The target, an HPt domain-containing protein from Planctomycetota, had the sequence: MTATTVATGPIYSTFGDDPDMGELVDMFVGEIPDRIAALEAQFAEGDLTRLGQTAHQLKGAAGSYGFPCVTPVAARVEAAAKGNEPEDRVREALDELVAMCGRMRAGAGQ

The starting design, a 66-residue minibinder, had the sequence: MDRIRRRIIEVLARYFSDDPDEIERILRYLAEKYRDGDDPEEAFERIKRLLERFIEARRAARRASQ

The two are predicted to dock like this:
Amino acid sequence: MTATTVATGPIYSTFGDDPDMGELVDMFVGEIPDRIAALEAQFAEGDLTRLGQTAHQLKGAAGSYGFPCVTPVAARVEAAAKGNEPEDRVREALDELVAMCGRMRAGAGQ
Amino acid sequence: MDRIRRRIIEVLARYFSDDPDEIERILRYLAEKYRDGDDPEEAFERIKRLLERFIEARRAARRASQ
């Protein structure tokens, strides 16, 4: 696998085949579109306080549901928003997070 | 108020106090999964072990991302 293929492929939870945790993962993945919509709305409104809060919450939740690769990407959005970085820097960080969230899948995968 | 539900809320509030929507999602799942037929003490022990794994995964992700 090349780095390019890994960067664009589906992302599965480390708990995807766990009989109990897998059901929680399914629920979480199913709600990701709503979390993305909230992030985009908060950015469009210029509400960096809420954007940082929503990114912070996603950072913690992603780790708990076994998506550790999402945690540093969400942390970058949180830091950019809380630090009042220029809008284009916040947009860049948010683009990366949204793209990664779009790759998230329930199940154990391959 | 269900006694098991209160115990679960106390644990979740320690680790997710900044995300009440996530607490509600977890409570909804647990209420459906462990609602019927389970012995209350066995159900609580299973839920406790599940939450411990959940919290440890969160901590591990934070350590890896520092």
């Amino acid at each position: 696998m090349t780095a390019t293929t890994v960067a664009t492929g589906p992302i599965y939870s480390t708990f995807g085949d766990d009989p109990d945790m897998g059901e929680l993962v399914d629920m979480f993945v199913g709600e990701i579109p709503d979390r993305i919509a909230a992030l985009e709305a908060q950015f469009a409104e210029g509400d960096l306080t809420r954007l940082g809060q929503t990114a912070h919450q996603l950072k913690g939740a992603a780790g708990s549901y076994g998506f550790p690769c999402v945690t540093p990407v969400a942390a970058r959005v949180e830091a950019a928003a809380k630090g009042n970085e220029p809008e284009d820097r916040v947009r860049e960080a948010l683009d990366e997070l949204v793209a990664m969230c779009g790759r998230m899948r329930a199940g154990a995968g391959q | 108020m269900d006694r098991i539900r209160r115990r679960i809320i106390e644990v979740l509030a320690r680790y997710f106090s900044d995300d009440p929507d996530e607490i509600e999602r977890i409570l909804r799942y647990l209420a459906e999964k462990y609602r019927d037929g389970d012995d209350p003490e066995e159900a609580f022990e299973r839920i406790k072990r599940l939450l411990e794994r959940f919290i440890e995964a969160r901590r591990a992700a934070r350590r890896a991302s520092q």

The site was largely helical. One stretch of the target, running from a loop into helix, mixed acidic residues (D18, D20, E23, E31) with nonpolar ones (F15, P19, M21, L24, M27, F28) and ended at R35. A second contributed Q57, A61, G63, S64 and Y65. The starting binder met this surface mainly with its second and third helices. Each candidate was made by mutating the best design so far, here called the template. All structures and effects on binding came from computational prediction, and none was measured in the laboratory.

The first mutation, E22->A, was expected to leave binding about as it was. In helix 2, E22 had formed a salt bridge with target R35 and had both hydrogen-bonded to and rested against target Y65. Alanine kept none of this, and the binder shifted, losing contacts with target H56 and Q57 while its R49 paired with target D20. That new salt bridge may have offset the losses. The template was unchanged.

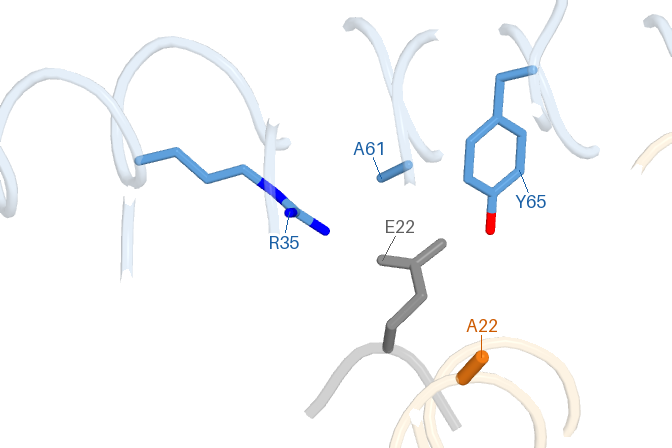
The E22->A mutation beside target R35, A61 and Y65, with the old side chain in gray, the new one in orange and target residues in blue. Each close-up shows one of several predicted models, with close polar atoms joined by dashes; only those that persist from model to model count as bonds in the text.

As a result of F16->V and R25->E, predicted affinity decreased. The loop residue F16 had only grazed target S64, whereas R25 in helix 2 had lain against target M27 and paired with target E31. The candidate could not be placed reliably and was dropped. Repulsion between the new glutamate and target E31 was plausible, although the two mutations were not separated.

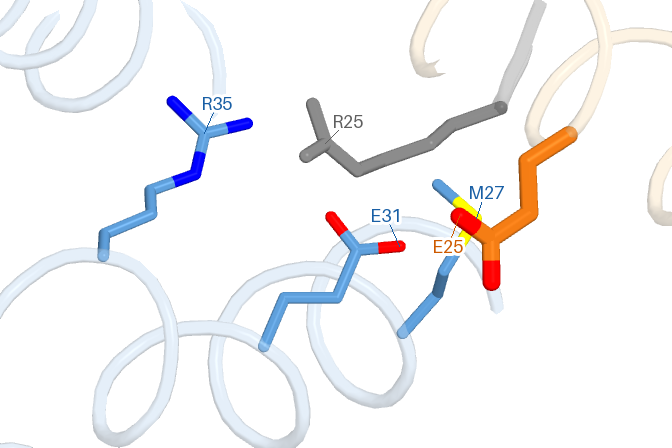
The R25->E mutation with target M27, E31 and R35.

When D18->N and A61->T were introduced, modelled binding became looser. The binder's loop residue D18 had hydrogen-bonded to target H56 and Q57, and its A61, in helix 3, had sat against target P68 and T71. Either the lost charge or the bulkier threonine could have been responsible, but no dependable complex emerged to distinguish them. Neither was kept.

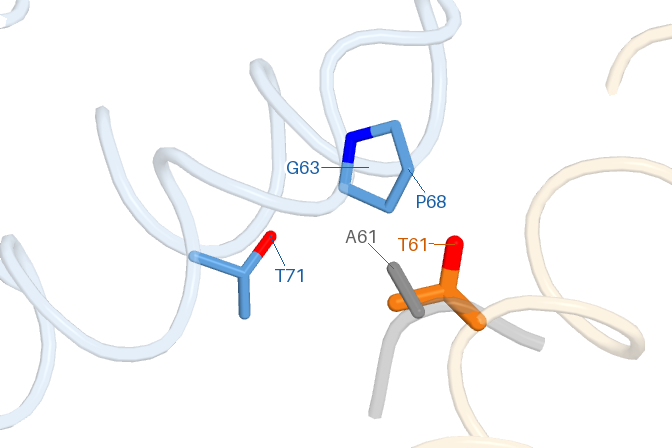
The binder's A61->T mutation with target G63, P68 and T71.

For E52->L, the prediction was a large improvement in binding over the template. Neither side chain at this helix 3 position touched the target consistently. Elsewhere, binder Y34 gained a hydrogen bond to target E23, R49 settled against target D20, and R25 moved its packing from target E31 to R35, while binder D18 lost its hydrogen bonds. The benefit appeared indirect, perhaps because leucine stabilized the helix or its packing within the binder. This candidate became the template.

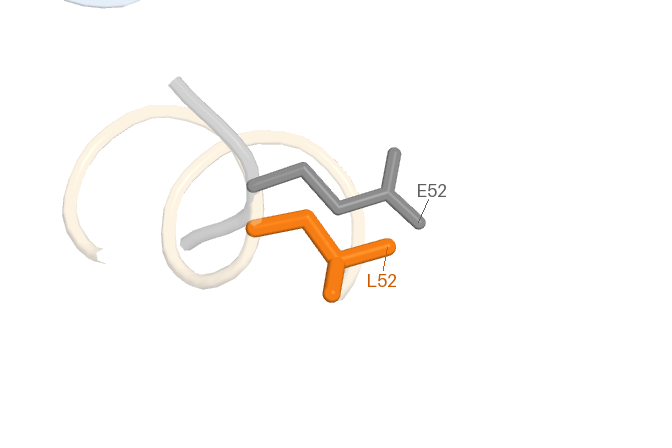
The E52->L mutation, with the earlier binder superimposed on the candidate's pose and no target residue near enough to draw.

Our calculations indicated that L50->S disfavored complex formation. In helix 3, leucine had leaned on target D20, and serine instead hydrogen-bonded to that residue's backbone. Binder I26 gained contact with target L24, but R25 lost its packing on target R35, and R58 let go of target G60. The new hydrogen bond apparently did not repay the lost nonpolar bulk, and leucine stayed.

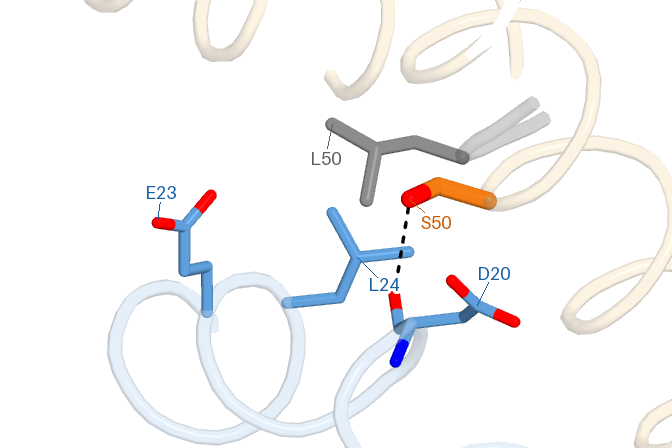
The L50->S mutation with target D20, E23 and L24.

Together, K33->R and L50->Q were expected to weaken binding greatly. K33 in helix 2 had formed a salt bridge with target E23, close to where L50 met target D20. The candidate had no credible binding mode and was discarded. Arginine preserved the charge, so the result fitted a dislike of polar residues at position 50 without proving one.

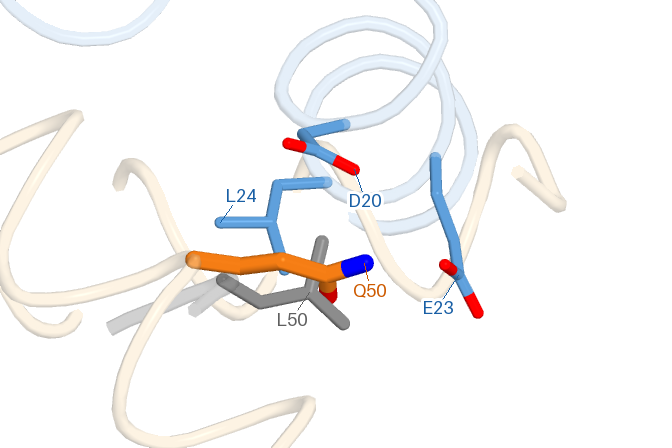
The L50->Q mutation, overlaid on the template's pose, with target D20, E23 and L24.

With E22->D and L50->F, computed affinity fell sharply, and both were set aside. The binder's position became uncertain, so new contacts could not be assigned. The shorter aspartate may have failed to reach target R35 and Y65, but since removing those contacts had earlier been tolerated, crowding by phenylalanine near target D20 was at least as plausible.

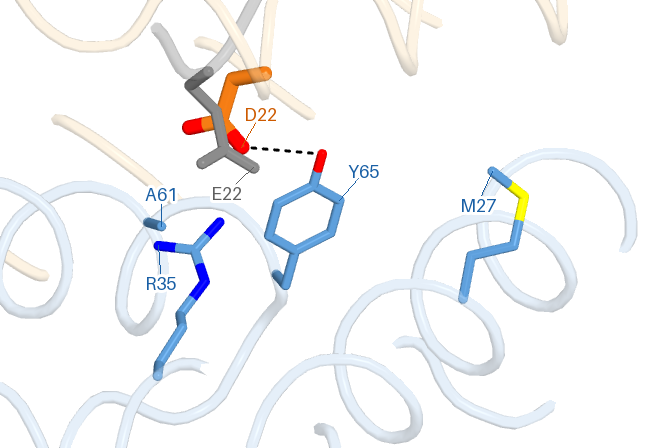
The E22->D mutation with target M27, R35, A61 and Y65.

Introducing R25->Y and Y29->E gave much looser predicted binding. In the template, R25 had paired with target E31, and Y29, a turn further along helix 2, had covered target M27. The mutations removed a positive charge and put a carboxylate beside a nonpolar patch bordered by acids. Either might explain the lack of a well-defined complex, and the template stood.

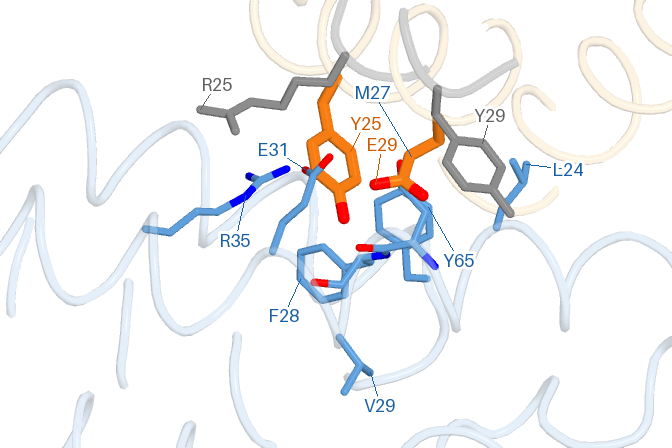
The R25->Y and Y29->E mutations, overlaid on the template's pose, with target residues including L24, M27, E31 and R35.

For L50->I and R53->W, the prediction was much weaker binding than the template's. R53 in helix 3 had formed a salt bridge with target D18 and lain across target D20 and M21, next to binder L50. Tryptophan could not supply that charge, and the β-branched isoleucine may have fitted the helix less well. No reliable arrangement was found, and neither mutation was retained.

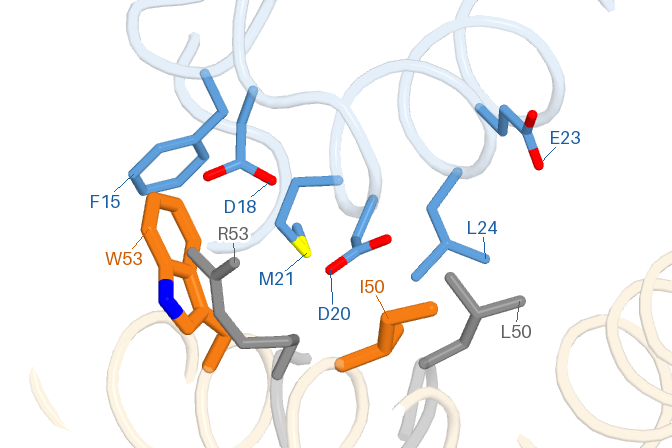
The R53->W and L50->I mutations with target F15, D18, D20, M21, E23 and L24.

The calculations indicated that D21->E with R58->A favored complex formation. Position 21 in helix 2 only brushed target Q57, before and after. In helix 3, R58 had hydrogen-bonded to target G60 and S64, whereas alanine scarcely reached the serine. The contacts did not explain the gain, although both new residues generally suit helices. Both mutations entered the template.

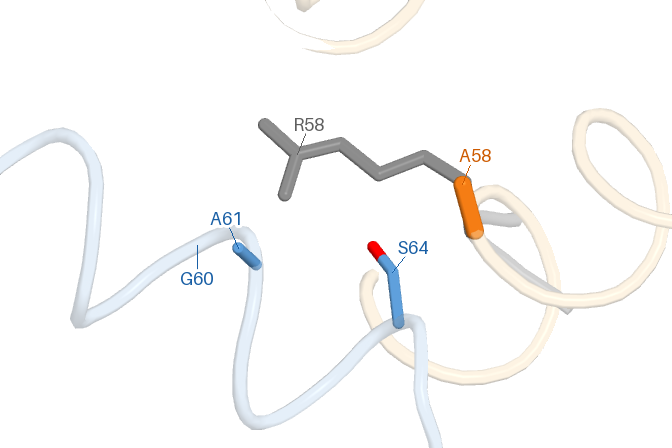
The R58->A mutation with target G60, A61 and S64.

The pair I8->L and R49->H was expected to improve binding. Position 8 in helix 1 made no lasting target contact in either form. In helix 3, histidine replaced the salt bridge to target D20 with a hydrogen bond, while binder R46 and R53 each gained a salt bridge to that aspartate and L30 met target L24. The shorter side chain may have made room for its neighbors, though a contribution from L8 could not be excluded. Both were carried forward.

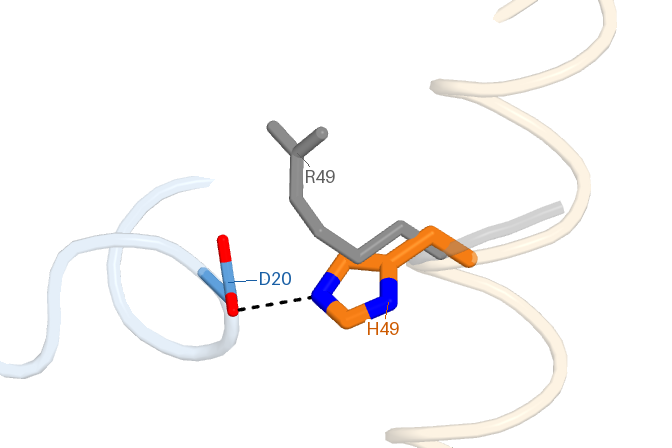
The R49->H mutation with target D20.

As a result of R25->E alone, predicted affinity decreased steeply, and arginine was kept. R25 had rested against target R35 despite their like charges, so glutamate might have seemed the better partner, yet it produced no trustworthy complex. The nearby target E31, and the site's overall acidity, probably counted for more than that single positive neighbor.

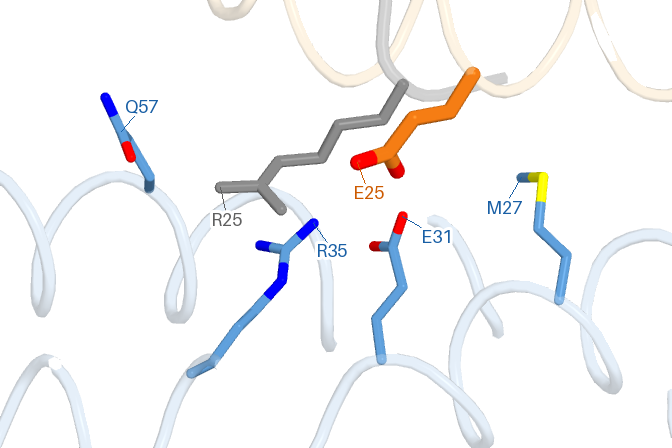
The R25->E mutation with target M27, E31, R35 and Q57.

When R14->E and F16->I were introduced, modelled binding became far looser, and the candidate was rejected. Neither R14 in helix 1 nor F16 in the following loop had held a persistent target contact in the template, so contacts did not explain the failure to dock convincingly. A disturbed binder fold or added negative charge might have done so.

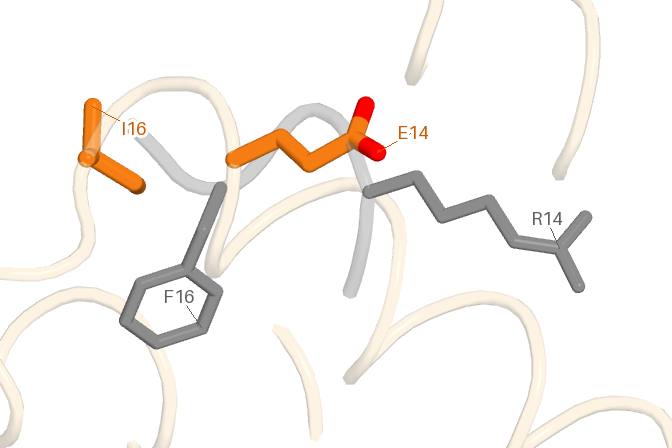
The F16->I and R14->E mutations, overlaid on the template's pose, with no target residue near enough to draw.

For E32->R and E45->Q, the prediction was a marked weakening relative to the template. These glutamates, in helices 2 and 3, had not steadily engaged the target, yet the candidate could not be positioned with confidence and was dropped. The cause was unclear, but making the binder more positive was evidently no general recipe for this acidic site.

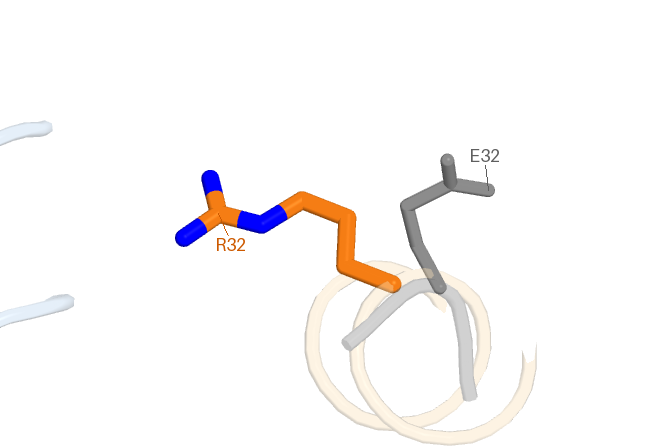
The E32->R mutation, overlaid on the template's pose, with no target residue in drawing range.

Our calculations indicated that E21->T with R25->E strongly disfavored complex formation. Binder E21 had only skimmed target Q57, while R25 had lain against target R35, and the candidate found no settled orientation. Because R25->E alone had done comparable harm to this template, it probably sufficed here, and threonine offered no rescue. Neither was adopted.

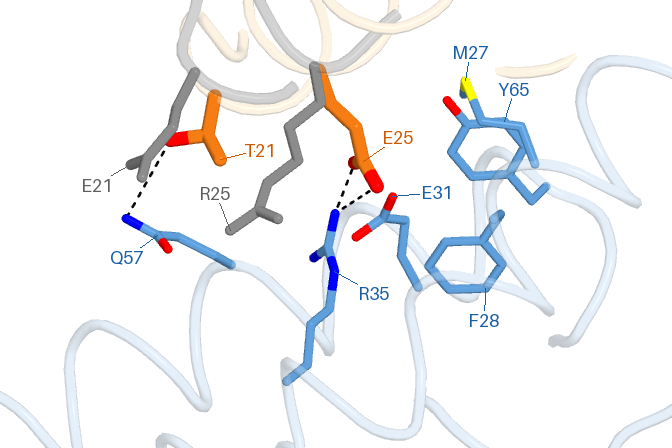
The R25->E and E21->T mutations with target M27, F28, E31, R35, Q57 and Y65.

Combining E22->Y and F54->V was expected to weaken binding severely. Both original residues had touched target Y65, with E22 also pairing with target R35 and F54, in helix 3, covering target S64. Tyrosine may have crowded the first position, or valine underfilled the second, but the modelled complex was too uncertain to tell. The template was retained.

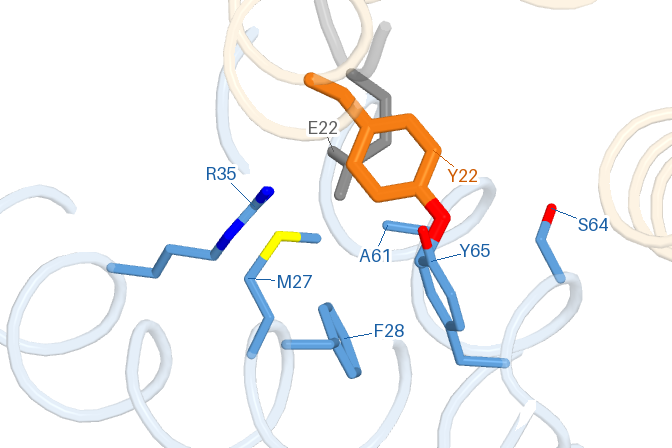
The E22->Y mutation with target residues including R35, S64 and Y65.

Following R46->S and F54->I, computed affinity dropped substantially. R46 in helix 3 had formed salt bridges with target D20 and E23 and a hydrogen bond to the backbone of target P19, all of which serine lost. Isoleucine gave up the ring's packing on target S64 and Y65 and hardly reached target M21. Binder F16 moved onto target M21 and S64, but L30, Y34 and A57 lost their contacts with target L24, E23 and M21, respectively. Both mutations plausibly contributed, and neither was kept.

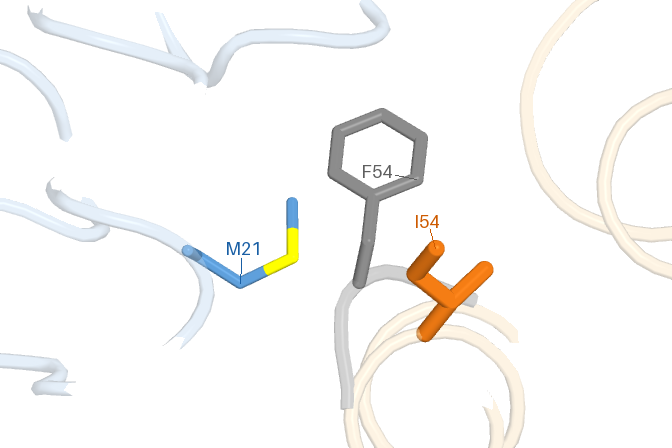
The F54->I mutation beside target M21, with the earlier binder superimposed on the candidate's pose.

The best design overall carried I8->L, D21->E, R49->H, E52->L and R58->A. It had a confidently modelled interface and was predicted to bind far better than the starting design.

Its sequence was: MDRIRRRLIEVLARYFSDDPEEIERILRYLAEKYRDGDDPEEAFERIKHLLLRFIEAARAARRASQ

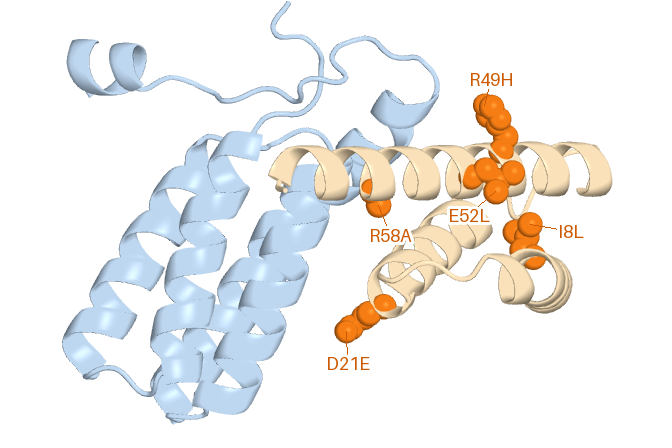
The whole final complex, with the target in pale blue, the binder in pale orange and the side chains that differ from the start as orange spheres.

Taken together, the predictions favored a binder that met the target's acidic D18, D20 and E23 with positive side chains at positions 33, 46 and 53, supported by hydrogen bonds from Y34 and H49. Nonpolar packing came from binder I26 and Y29 on target M27, L30 and L50 on target L24, and the aromatic F54 on target S64 and Y65. Alanines at binder positions 57 and 61 fitted against target F15, M21 and G63. Binder E22 linked target R35 and Y65, although alanine was tolerated there in the starting design.

Single mutations gave the clearest predicted preferences: arginine over glutamate at 25, leucine over serine at 50, and leucine over glutamate at 52, away from direct contact. Evidence from paired mutations, though less certain, also argued against other replacements of L50, smaller branched residues at 54, an acid at 29, and loss of arginine at 46 or 53. The predictions thus favored keeping acids away from the target's acidic stretch, preserving the shape of the nonpolar contacts, and treating positions outside the interface as able to move binding strongly in either direction.